Side-chain requirements of a minibinder against hydrogenase 3 maturation protease

The target was the hydrogenase 3 maturation protease of Candidatus Aminicenantes bacterium ADurb.Bin147, with the sequence: MNLCKPLDWKAAVTAAADSAGRVVVCGIGNDLRGDDAAGPLCLQRLRTALDGRSGGSAPVRRVLFIDGGETPENETGRMRNFHPDLVLLIDAARGGRAPGEIFIVDPESIADEEISTHRISLSLLVRYLKESVRARVLFLGIEPVSTSLHAQVSEPVRRAADELAAFLGQTL

The starting design was a 67-residue, three-helix minibinder: MSVEERKRRGIEIIREMSEGDGLNVKELAERIRELGFEDLSDRELAALIKELMSRYLEEVRRVREAR

In silico complex, binder last:
């Protein structure tokens, strides 16, 4: 008995959210660099979906939306003060998969990214969230086609962002 | 002041930010450079920040795991 790859990330999200009363959703990326807009795009879609659904119903969970841009660590105070049970990070990530594939990124497999005096790597951010904020962390990646400056968001990535946002909107 | 003493002050800055409004790496870099690391290149300072963050997170982990 085997689940397909889309069901693997869906199962992981469902399981993580089942016991989470307070969830942070953080979109990561630069929306000027093609598919690096995947995280922000997904966040925008999800925010719209959940805002449309909250008019007449009590929320099941408390959700905080954070546009992390390229420096999501600047938002860790907001994350800590929210006291999340779960932090969902959404970013374009190269995992050797088909373009637009949604998958769970293993934080331990993240190569150290560019280190600078203006931001930290995503692997260090995940360590920080787990150890200092004490939240469970789920890193949702979308396989990009291109992150070239001024490139448009590719159709596979746009479709993936819509699919992920729809699923999160029904699950959170 | 020794290099290690300066590094410990850097870790305390990280703790202060973490317990406050969160990590602002640009501000952290400026404050660490002012501890006597003015001569470091941006690459060397970034490597130092990574070292200090790692030491901070290990300290937090050890305190949590102490029963």
């Amino acid at each position: 008995m085997n689940l397909c790859k889309p069901l693997d990330w869906k199962a992981a999200v469902t399981a993580a959210a089942d016991s989470a009363g307070r969830v942070v959703v953080c979109g990561i990326g630069n929306d000027l660099r093609g598919d690096d807009a995947a995280g922000p795009l997904c966040l925008q879609r999800l925010r719209t979906a959940l805002d449309g659904r909250s008019g007449g119903s009590a929320p099941v969970r408390r959700v905080l939306f954070i546009d992390g841009g390229e420096t999501p660590e600047n938002e860790t105070g907001r994350m800590r003060n929210f006291h999340p049970d779960l932090v969902l990070l959404i970013d374009a990530a190269r995992g050797g998969r088909a373009p637009g594939e949604i998958f769970i990124v293993d934080p331990e497999s993240i190569a150290d990214e560019e280190i600078s005096t203006h931001r930290i790597s995503l692997s260090l951010l995940v360590r920080y969230l787990k150890e200092s904020v004490r939240a469970r962390v789920l890193f949702l990646g979308i396989e990009p086609v291109s992150t070239s400056l001024h490139a448009q968001v590719s159709e596979p990535v746009r479709r993936a962002a819509d699919e992920l946002a729809a699923f999160l909107g029904q699950t959170l | 002041m020794s290099v290690e003493e300066r590094k410990r002050r850097g870790i305390e800055i990280i703790r202060e930010m973490s317990e406050g409004d969160g990590l602002n790496v640009k501000e952290l870099a400026e404050r660490i450079r002012e501890l006597g690391f003015e001569d470091l290149s941006d690459r060397e300072l970034a490597a130092l920040i990574k070292e200090l963050m790692s030491r901070y997170l290990e300290e937090v982990r050890r305190v949590r795991e102490a029963r």

The site comprised a target helix bearing Glu73 to Arg80, a loop running from Ile115 to Ile120, and a helix bearing Leu124, Arg127, Tyr128 and Glu131, followed by Arg134. Residues numbered 67 or below are the binder's throughout, and higher numbers are the target's. All structures and binding outcomes were computed, and none was measured. Each mutant was compared with the best design then available, termed the parent sequence.

The first mutant combined V25Y and S54T, which were predicted to render the binder more potent. Val25, in helix 2, had rested against the target's Glu73, Thr117, His118 and Arg119. Tyr25 kept these neighbours and extended to Ile120, whereas Thr54 in helix 3 only grazed Leu124 and Arg127. The aromatic ring plausibly covered more of the target loop, although the mutations were not tested apart. Both entered the parent sequence.

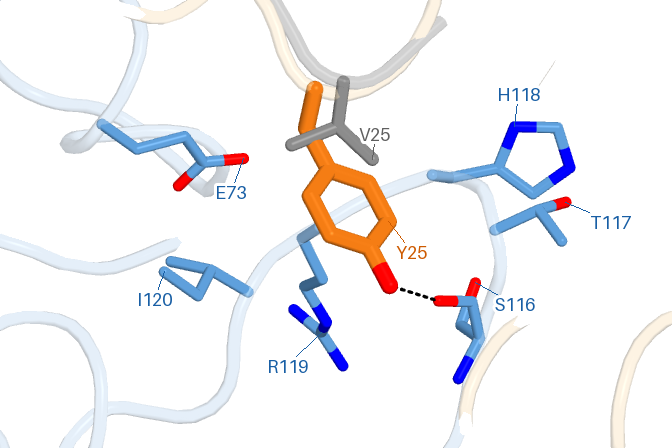
V25Y beside target Glu73 and Ser116 to Ile120, with the old side chain in gray, the new in orange and target residues in blue. These views use one predicted model apiece and draw its polar contacts as dashes; the text goes by what most predictions agree on, which may be fewer bonds.

For the mutant carrying L23W and Y25E, computed affinity was lower than that of the parent sequence. Trp23, in the loop after helix 1, reached additional hydrophobic surface at target Ile120 and Leu125. Glu25, however, gave up the packing on Thr117 and Ile120 and brought a negative charge near Glu73, which may have outweighed its new hydrogen bonds.

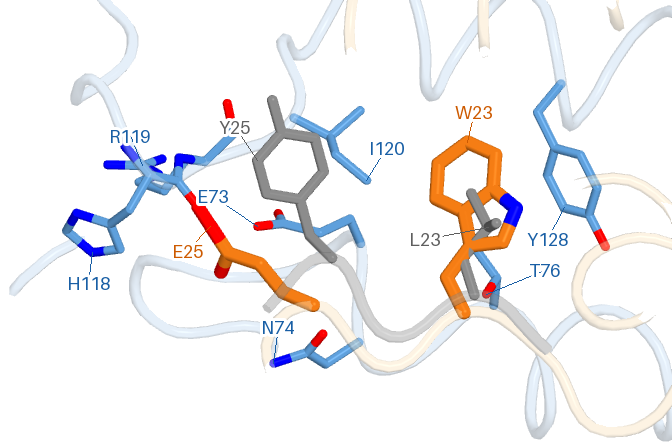
L23W and Y25E among target Glu73, Asn74, Thr76, His118, Arg119, Ile120 and Tyr128.

With L23N and L45S present, the binder's hold was expected to loosen greatly. Leu23 had packed against target Tyr128 and formed a backbone hydrogen bond to Thr76. The polar Asn23 did neither, and the bond from binder Ser18 to Tyr128 also disappeared. Position 45, in helix 3, had little target contact in either form, although serine there could have weakened the binder's own packing.

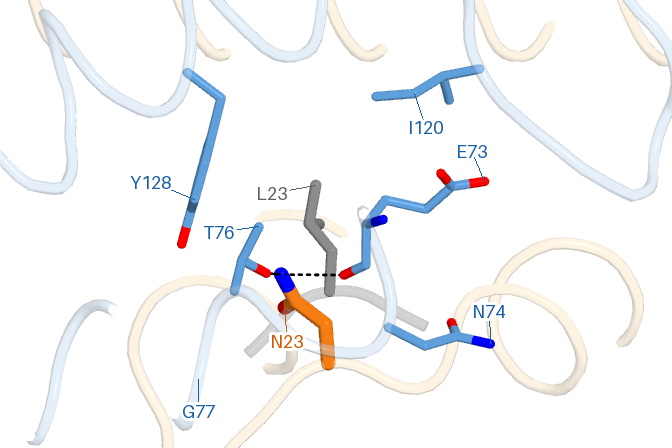
L23N near target Glu73, Asn74, Thr76, Gly77, Ile120 and Tyr128.

In the presence of Y25Q and K26E, modelled binding appeared diminished. Gln25 still lay along the target loop but no longer reached Ile120. Its neighbour Glu26 formed a hydrogen bond to His118, where lysine had made no lasting contact, but this apparently did not compensate for the missing ring.

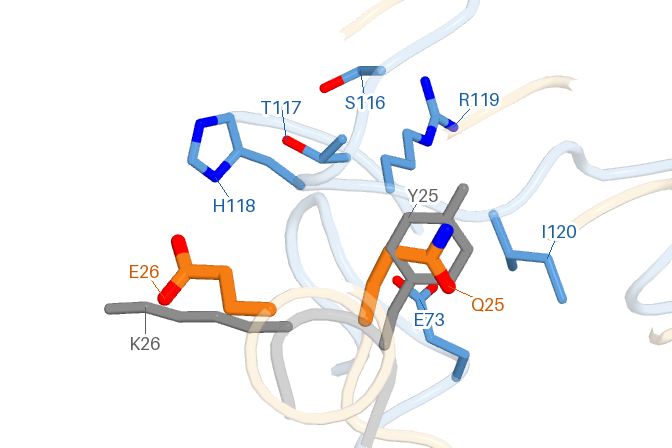
Y25Q and K26E beside target Glu73 and Ser116 to Ile120.

The pair R33K and D42S was predicted to be roughly neutral for binding. Position 33, in helix 2, stayed clear of the target, and Ser42 in helix 3 lay against Thr117 as aspartate had, suggesting that this contact needed no charge. The parent sequence was retained.

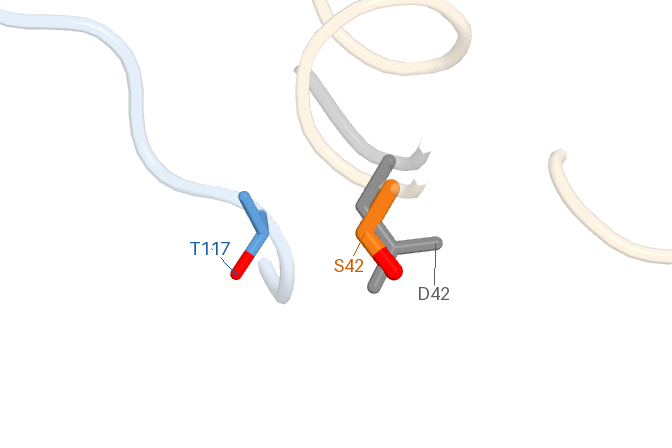
D42S next to target Thr117.

Together, L45I and A47F made the binder more potent in the predictions. Both lay in helix 3. Ile45, like the leucine before it, had no persistent target contact, whereas Phe47 packed against Ile115, which alanine had scarcely reached. Binder Asp21, Leu23 and Asn24 also gained hydrogen bonds to target Gly77, Glu73 and Asn74, respectively. Covering the hydrophobic Ile115 was a likely, though unisolated, contribution. Both mutations were carried forward.

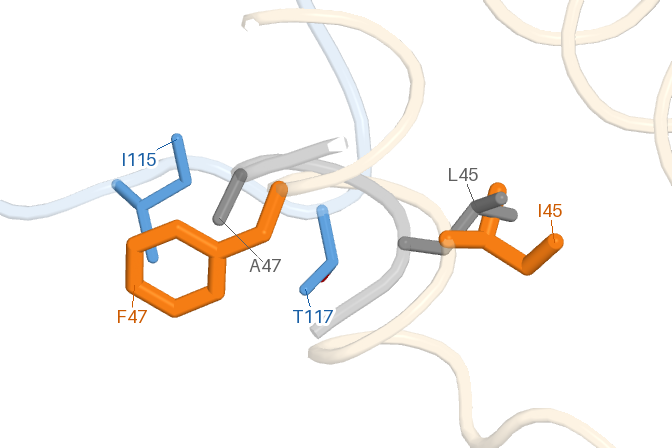
A47F and L45I with target Ile115 and Thr117.

The mutant bearing L23K and Y56W had a far lower predicted affinity. No reliable model of the complex was obtained, so its contacts could not be read. A charged lysine would be a poor substitute for leucine against target Tyr128, but the bulkier tryptophan in helix 3, where Tyr56 had skimmed Ser132, might also have interfered.

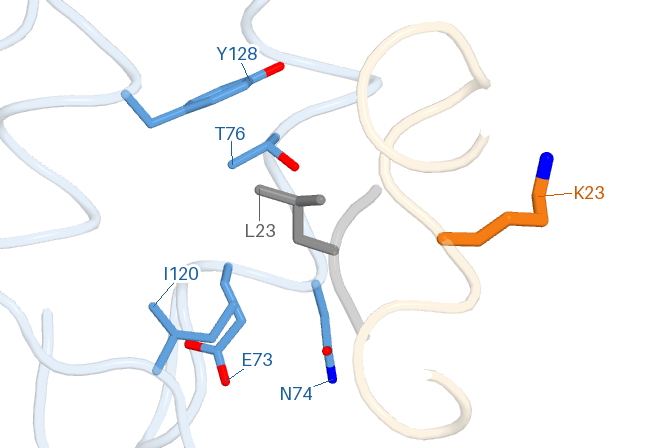
L23K superimposed on the parent pose, near target Glu73, Asn74, Thr76, Ile120 and Tyr128.

When L23V and Y25V were introduced, the modelled hold on the target loosened sharply. Val23 still touched Tyr128 but lost the backbone hydrogen bonds to Glu73 and Thr76, and binder Asn24 parted from Asn74. Val25 fell short of Ile120. Shortening both side chains seemed to unseat this segment, even though both remained hydrophobic.

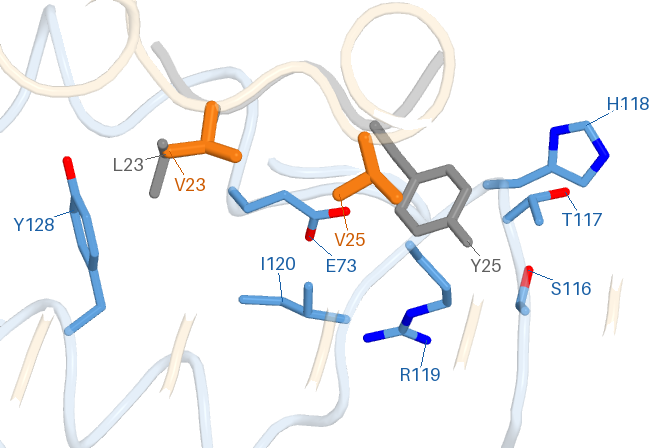
Y25V and L23V among target Glu73, Ser116 to Ile120 and Tyr128.

With E27R and M53I, predicted binding appeared enhanced. Position 27, in helix 2, made no sustained target contact, and Ile53 in helix 3 packed on Leu124 as methionine had. Nearby, binder Tyr56 gained packing against Tyr128 and a hydrogen bond to Ser132, while the salt bridge from binder Arg64 to Glu131 was lost. The more rigid isoleucine may have reseated helix 3, but the contacts did not establish a cause. This mutant became the parent sequence.

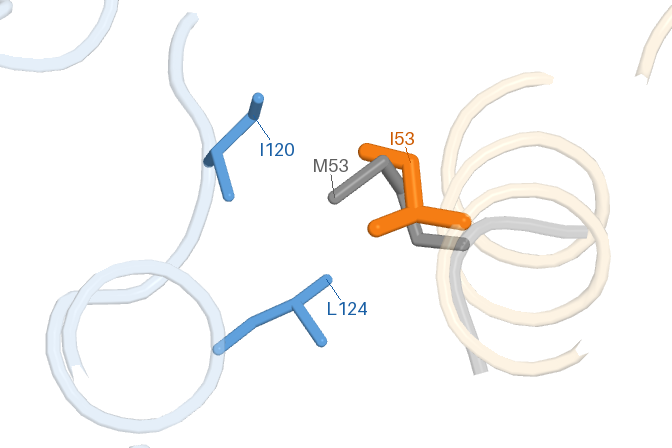
M53I with target Ile120 and Leu124.

The combination of L23Y and E58D was computed to be unfavorable. Tyr23 kept its backbone bonds and reached Ile120, and Asp58 in helix 3 formed a salt bridge with Arg127. However, binder Ser18 lost hydrogen bonds to Arg80 and Tyr128, keeping hold of the latter through a backbone bond, and Tyr56 no longer packed on Tyr128. The larger ring may have disturbed its neighbours.

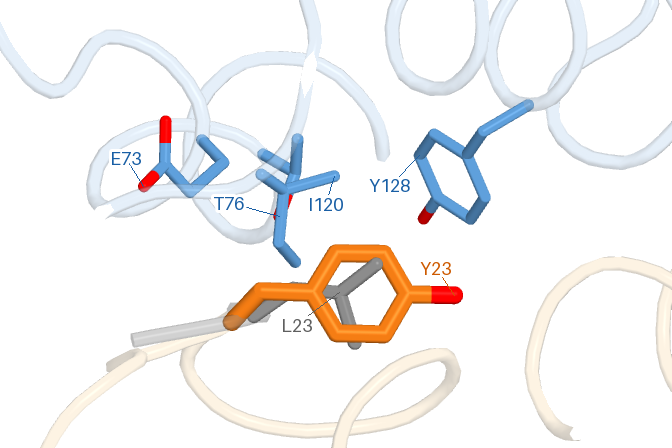
L23Y among target Glu73, Thr76, Ile120 and Tyr128.

Y25V with A46N was predicted to leave the binder less potent. Val25 touched Glu73 and Ile120 in this model but abandoned Thr117, His118 and Arg119, so reaching Ile120 was apparently not sufficient. Asn46, in helix 3, hydrogen-bonded to the backbone of Ile115 and Thr117, where alanine had simply packed, without restoring the balance.

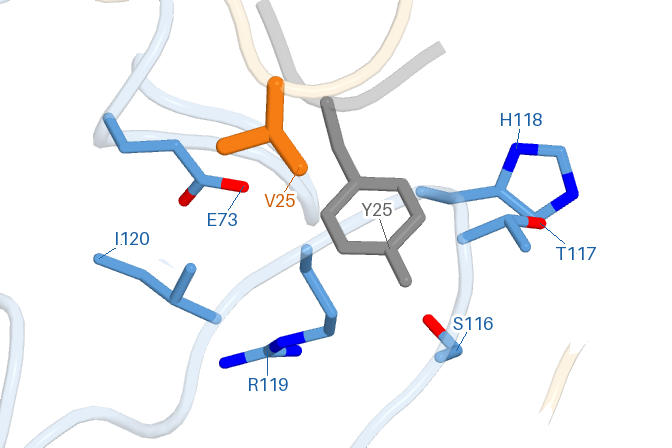
Y25V beside target Glu73 and Ser116 to Ile120.

For S18I with L57H, computed affinity was much lower, and the binder could not be placed with confidence. In the parent sequence, Ser18 of helix 1 hydrogen-bonded to Arg80 and Tyr128, while Leu57 of helix 3 packed against Arg127 and Tyr128. Isoleucine lacks the hydroxyl and histidine is more polar than leucine, so either mutation could have disrupted the contacts around Tyr128.

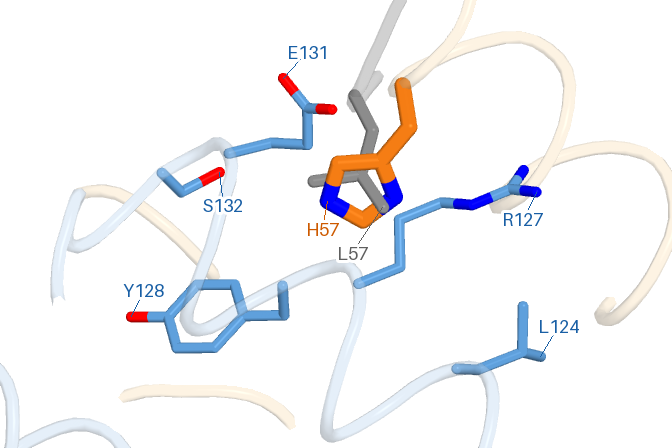
L57H near target Leu124, Arg127, Tyr128, Glu131 and Ser132.

Once Y25T and R64E were present, the predicted hold loosened markedly. Thr25 formed hydrogen bonds to Glu73 and the target loop's backbone but lost the packing on Thr117, His118 and Ile120. Glu64, near the end of helix 3, removed the like-charge pairing with Arg134. As that should have helped, the lost tyrosine was the likelier cause.

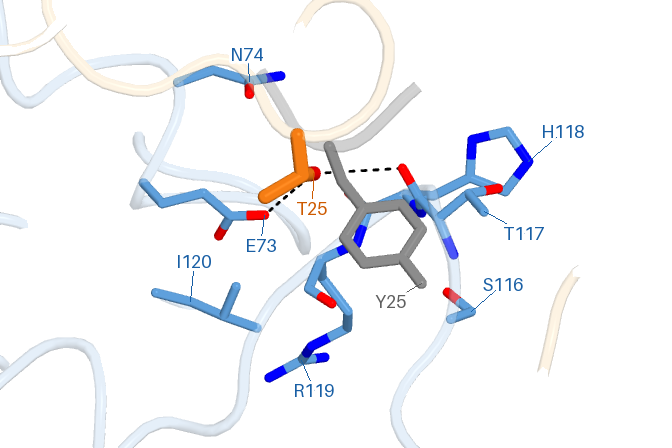
Y25T beside target Glu73, Asn74 and Ser116 to Ile120.

In the presence of F47W and L57M, modelled binding appeared greatly diminished. Trp47 still packed on Ile115, and Met57 kept Arg127 and Tyr128 while adding Leu124 and Glu131. The contacts did not explain the decline, although poorer fit of the larger ring or the flexibility of methionine was possible.

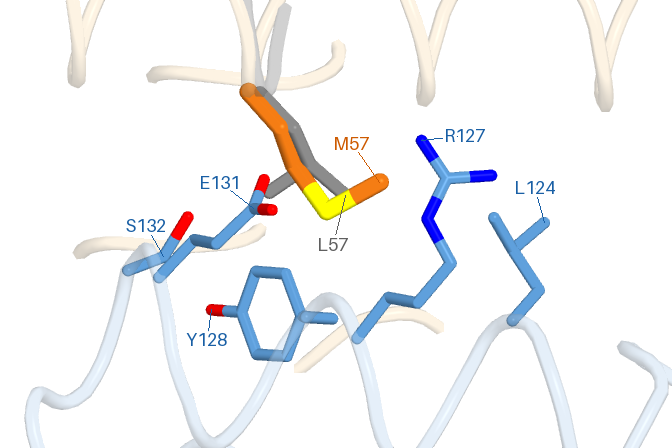
L57M among target Leu124, Arg127, Tyr128, Glu131 and Ser132.

Y25W together with K50M was predicted to be unfavorable for binding. Trp25 covered the same loop residues as tyrosine and hydrogen-bonded to the Thr117 backbone, while Met50 in helix 3 added Leu124 to its Ile115 contact. Binder Ala46, however, lost its packing on Ile115 and Thr117, and Ser18 lost a bond to Arg80. The new side chains may have pushed the surfaces slightly out of register.

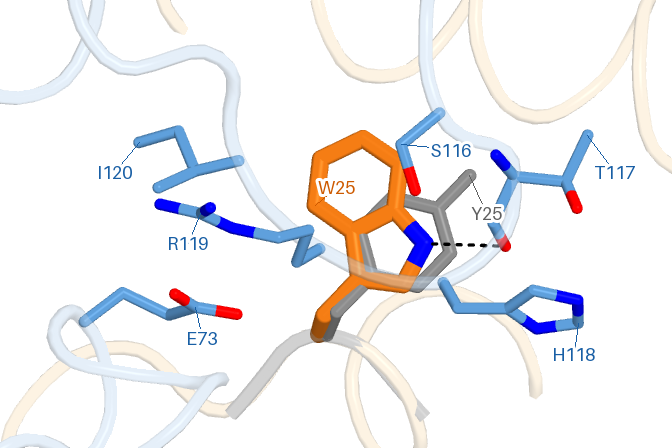
Y25W beside target Glu73 and Ser116 to Ile120.

L23A and N24E rendered the binder far less potent in the calculations, which yielded no dependable bound arrangement. Alanine would remove most of the side chain that had met target Tyr128. Glutamate would replace the loop asparagine that had bonded to Asn74, and would add negative charge in the vicinity of Glu73.

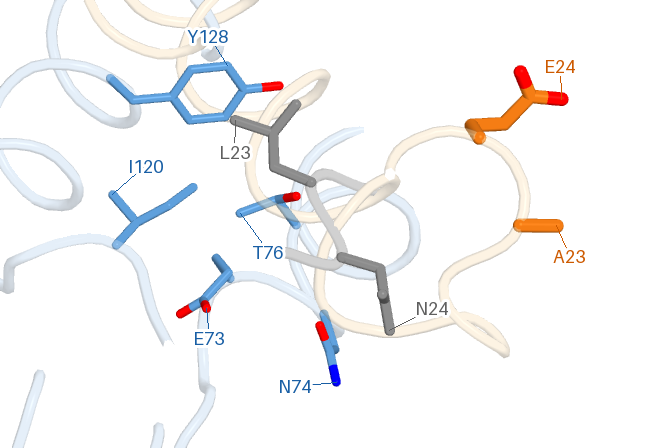
L23A and N24E overlaid on the parent pose, near target Glu73, Asn74, Thr76, Ile120 and Tyr128.

The mutant with L23D and F47T showed a far lower predicted affinity, and its position on the target was uncertain. Aspartate would put a carboxylate between target Glu73 and Tyr128, and threonine would withdraw the ring from Ile115. Two hydrophobic contacts were thus probably lost at once.

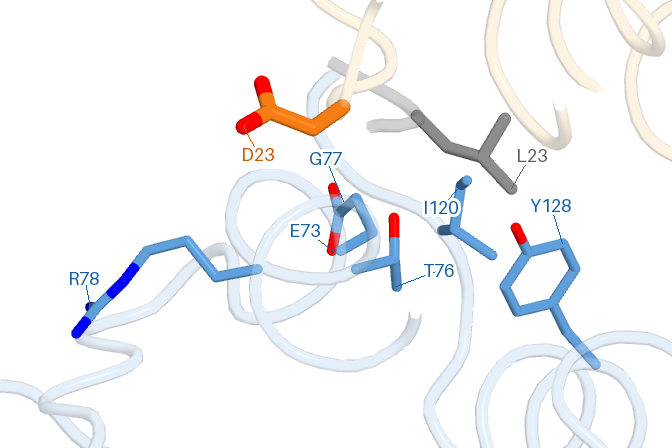
L23D placed on the parent pose, near target Glu73, Thr76, Gly77, Arg78, Ile120 and Tyr128.

The best design overall carried V25Y, E27R, L45I, A47F, M53I and S54T. It had a confidently modelled interface and was predicted to bind far better than the starting design. Its sequence was: MSVEERKRRGIEIIREMSEGDGLNYKRLAERIRELGFEDLSDREIAFLIKELITRYLEEVRRVREAR

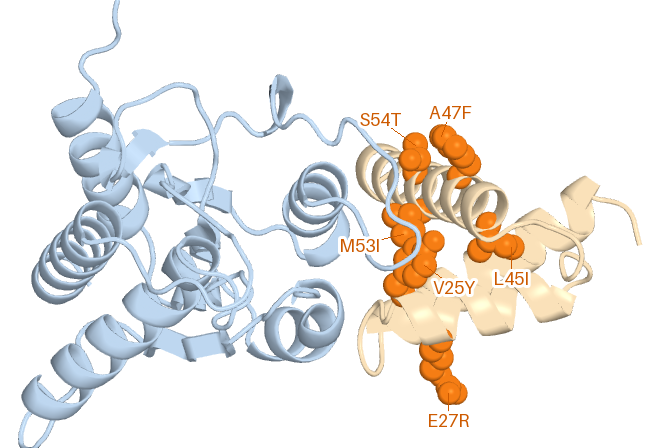
The final complex, with the target in pale blue, the binder in pale orange and side chains differing from the start as orange spheres.

Since every mutant carried two mutations, the preferences at single positions remained inferences. The predictions favored a binder that surrounded target Tyr128 with a small hydroxyl side chain at 18, leucines at 23 and 57, and tyrosine at 56. Leu23 and Asn24 also supported hydrogen bonds to Glu73, Asn74 and Thr76. Every mutant that replaced Leu23 fared worse, those with aromatic replacements less severely than those with small, polar or charged ones.

Along the target loop, the predictions favored tyrosine at 25, spanning Thr117 to Ile120, and phenylalanine at 47 against Ile115, with alanine at 46 beside it. Isoleucine at 53 suited Leu124, while positions 33 and 42 tolerated the changes tried. The models argued against shrinking these hydrophobic anchors, enlarging them to tryptophan, placing acidic residues near Glu73, or trading close packing for additional hydrogen bonds.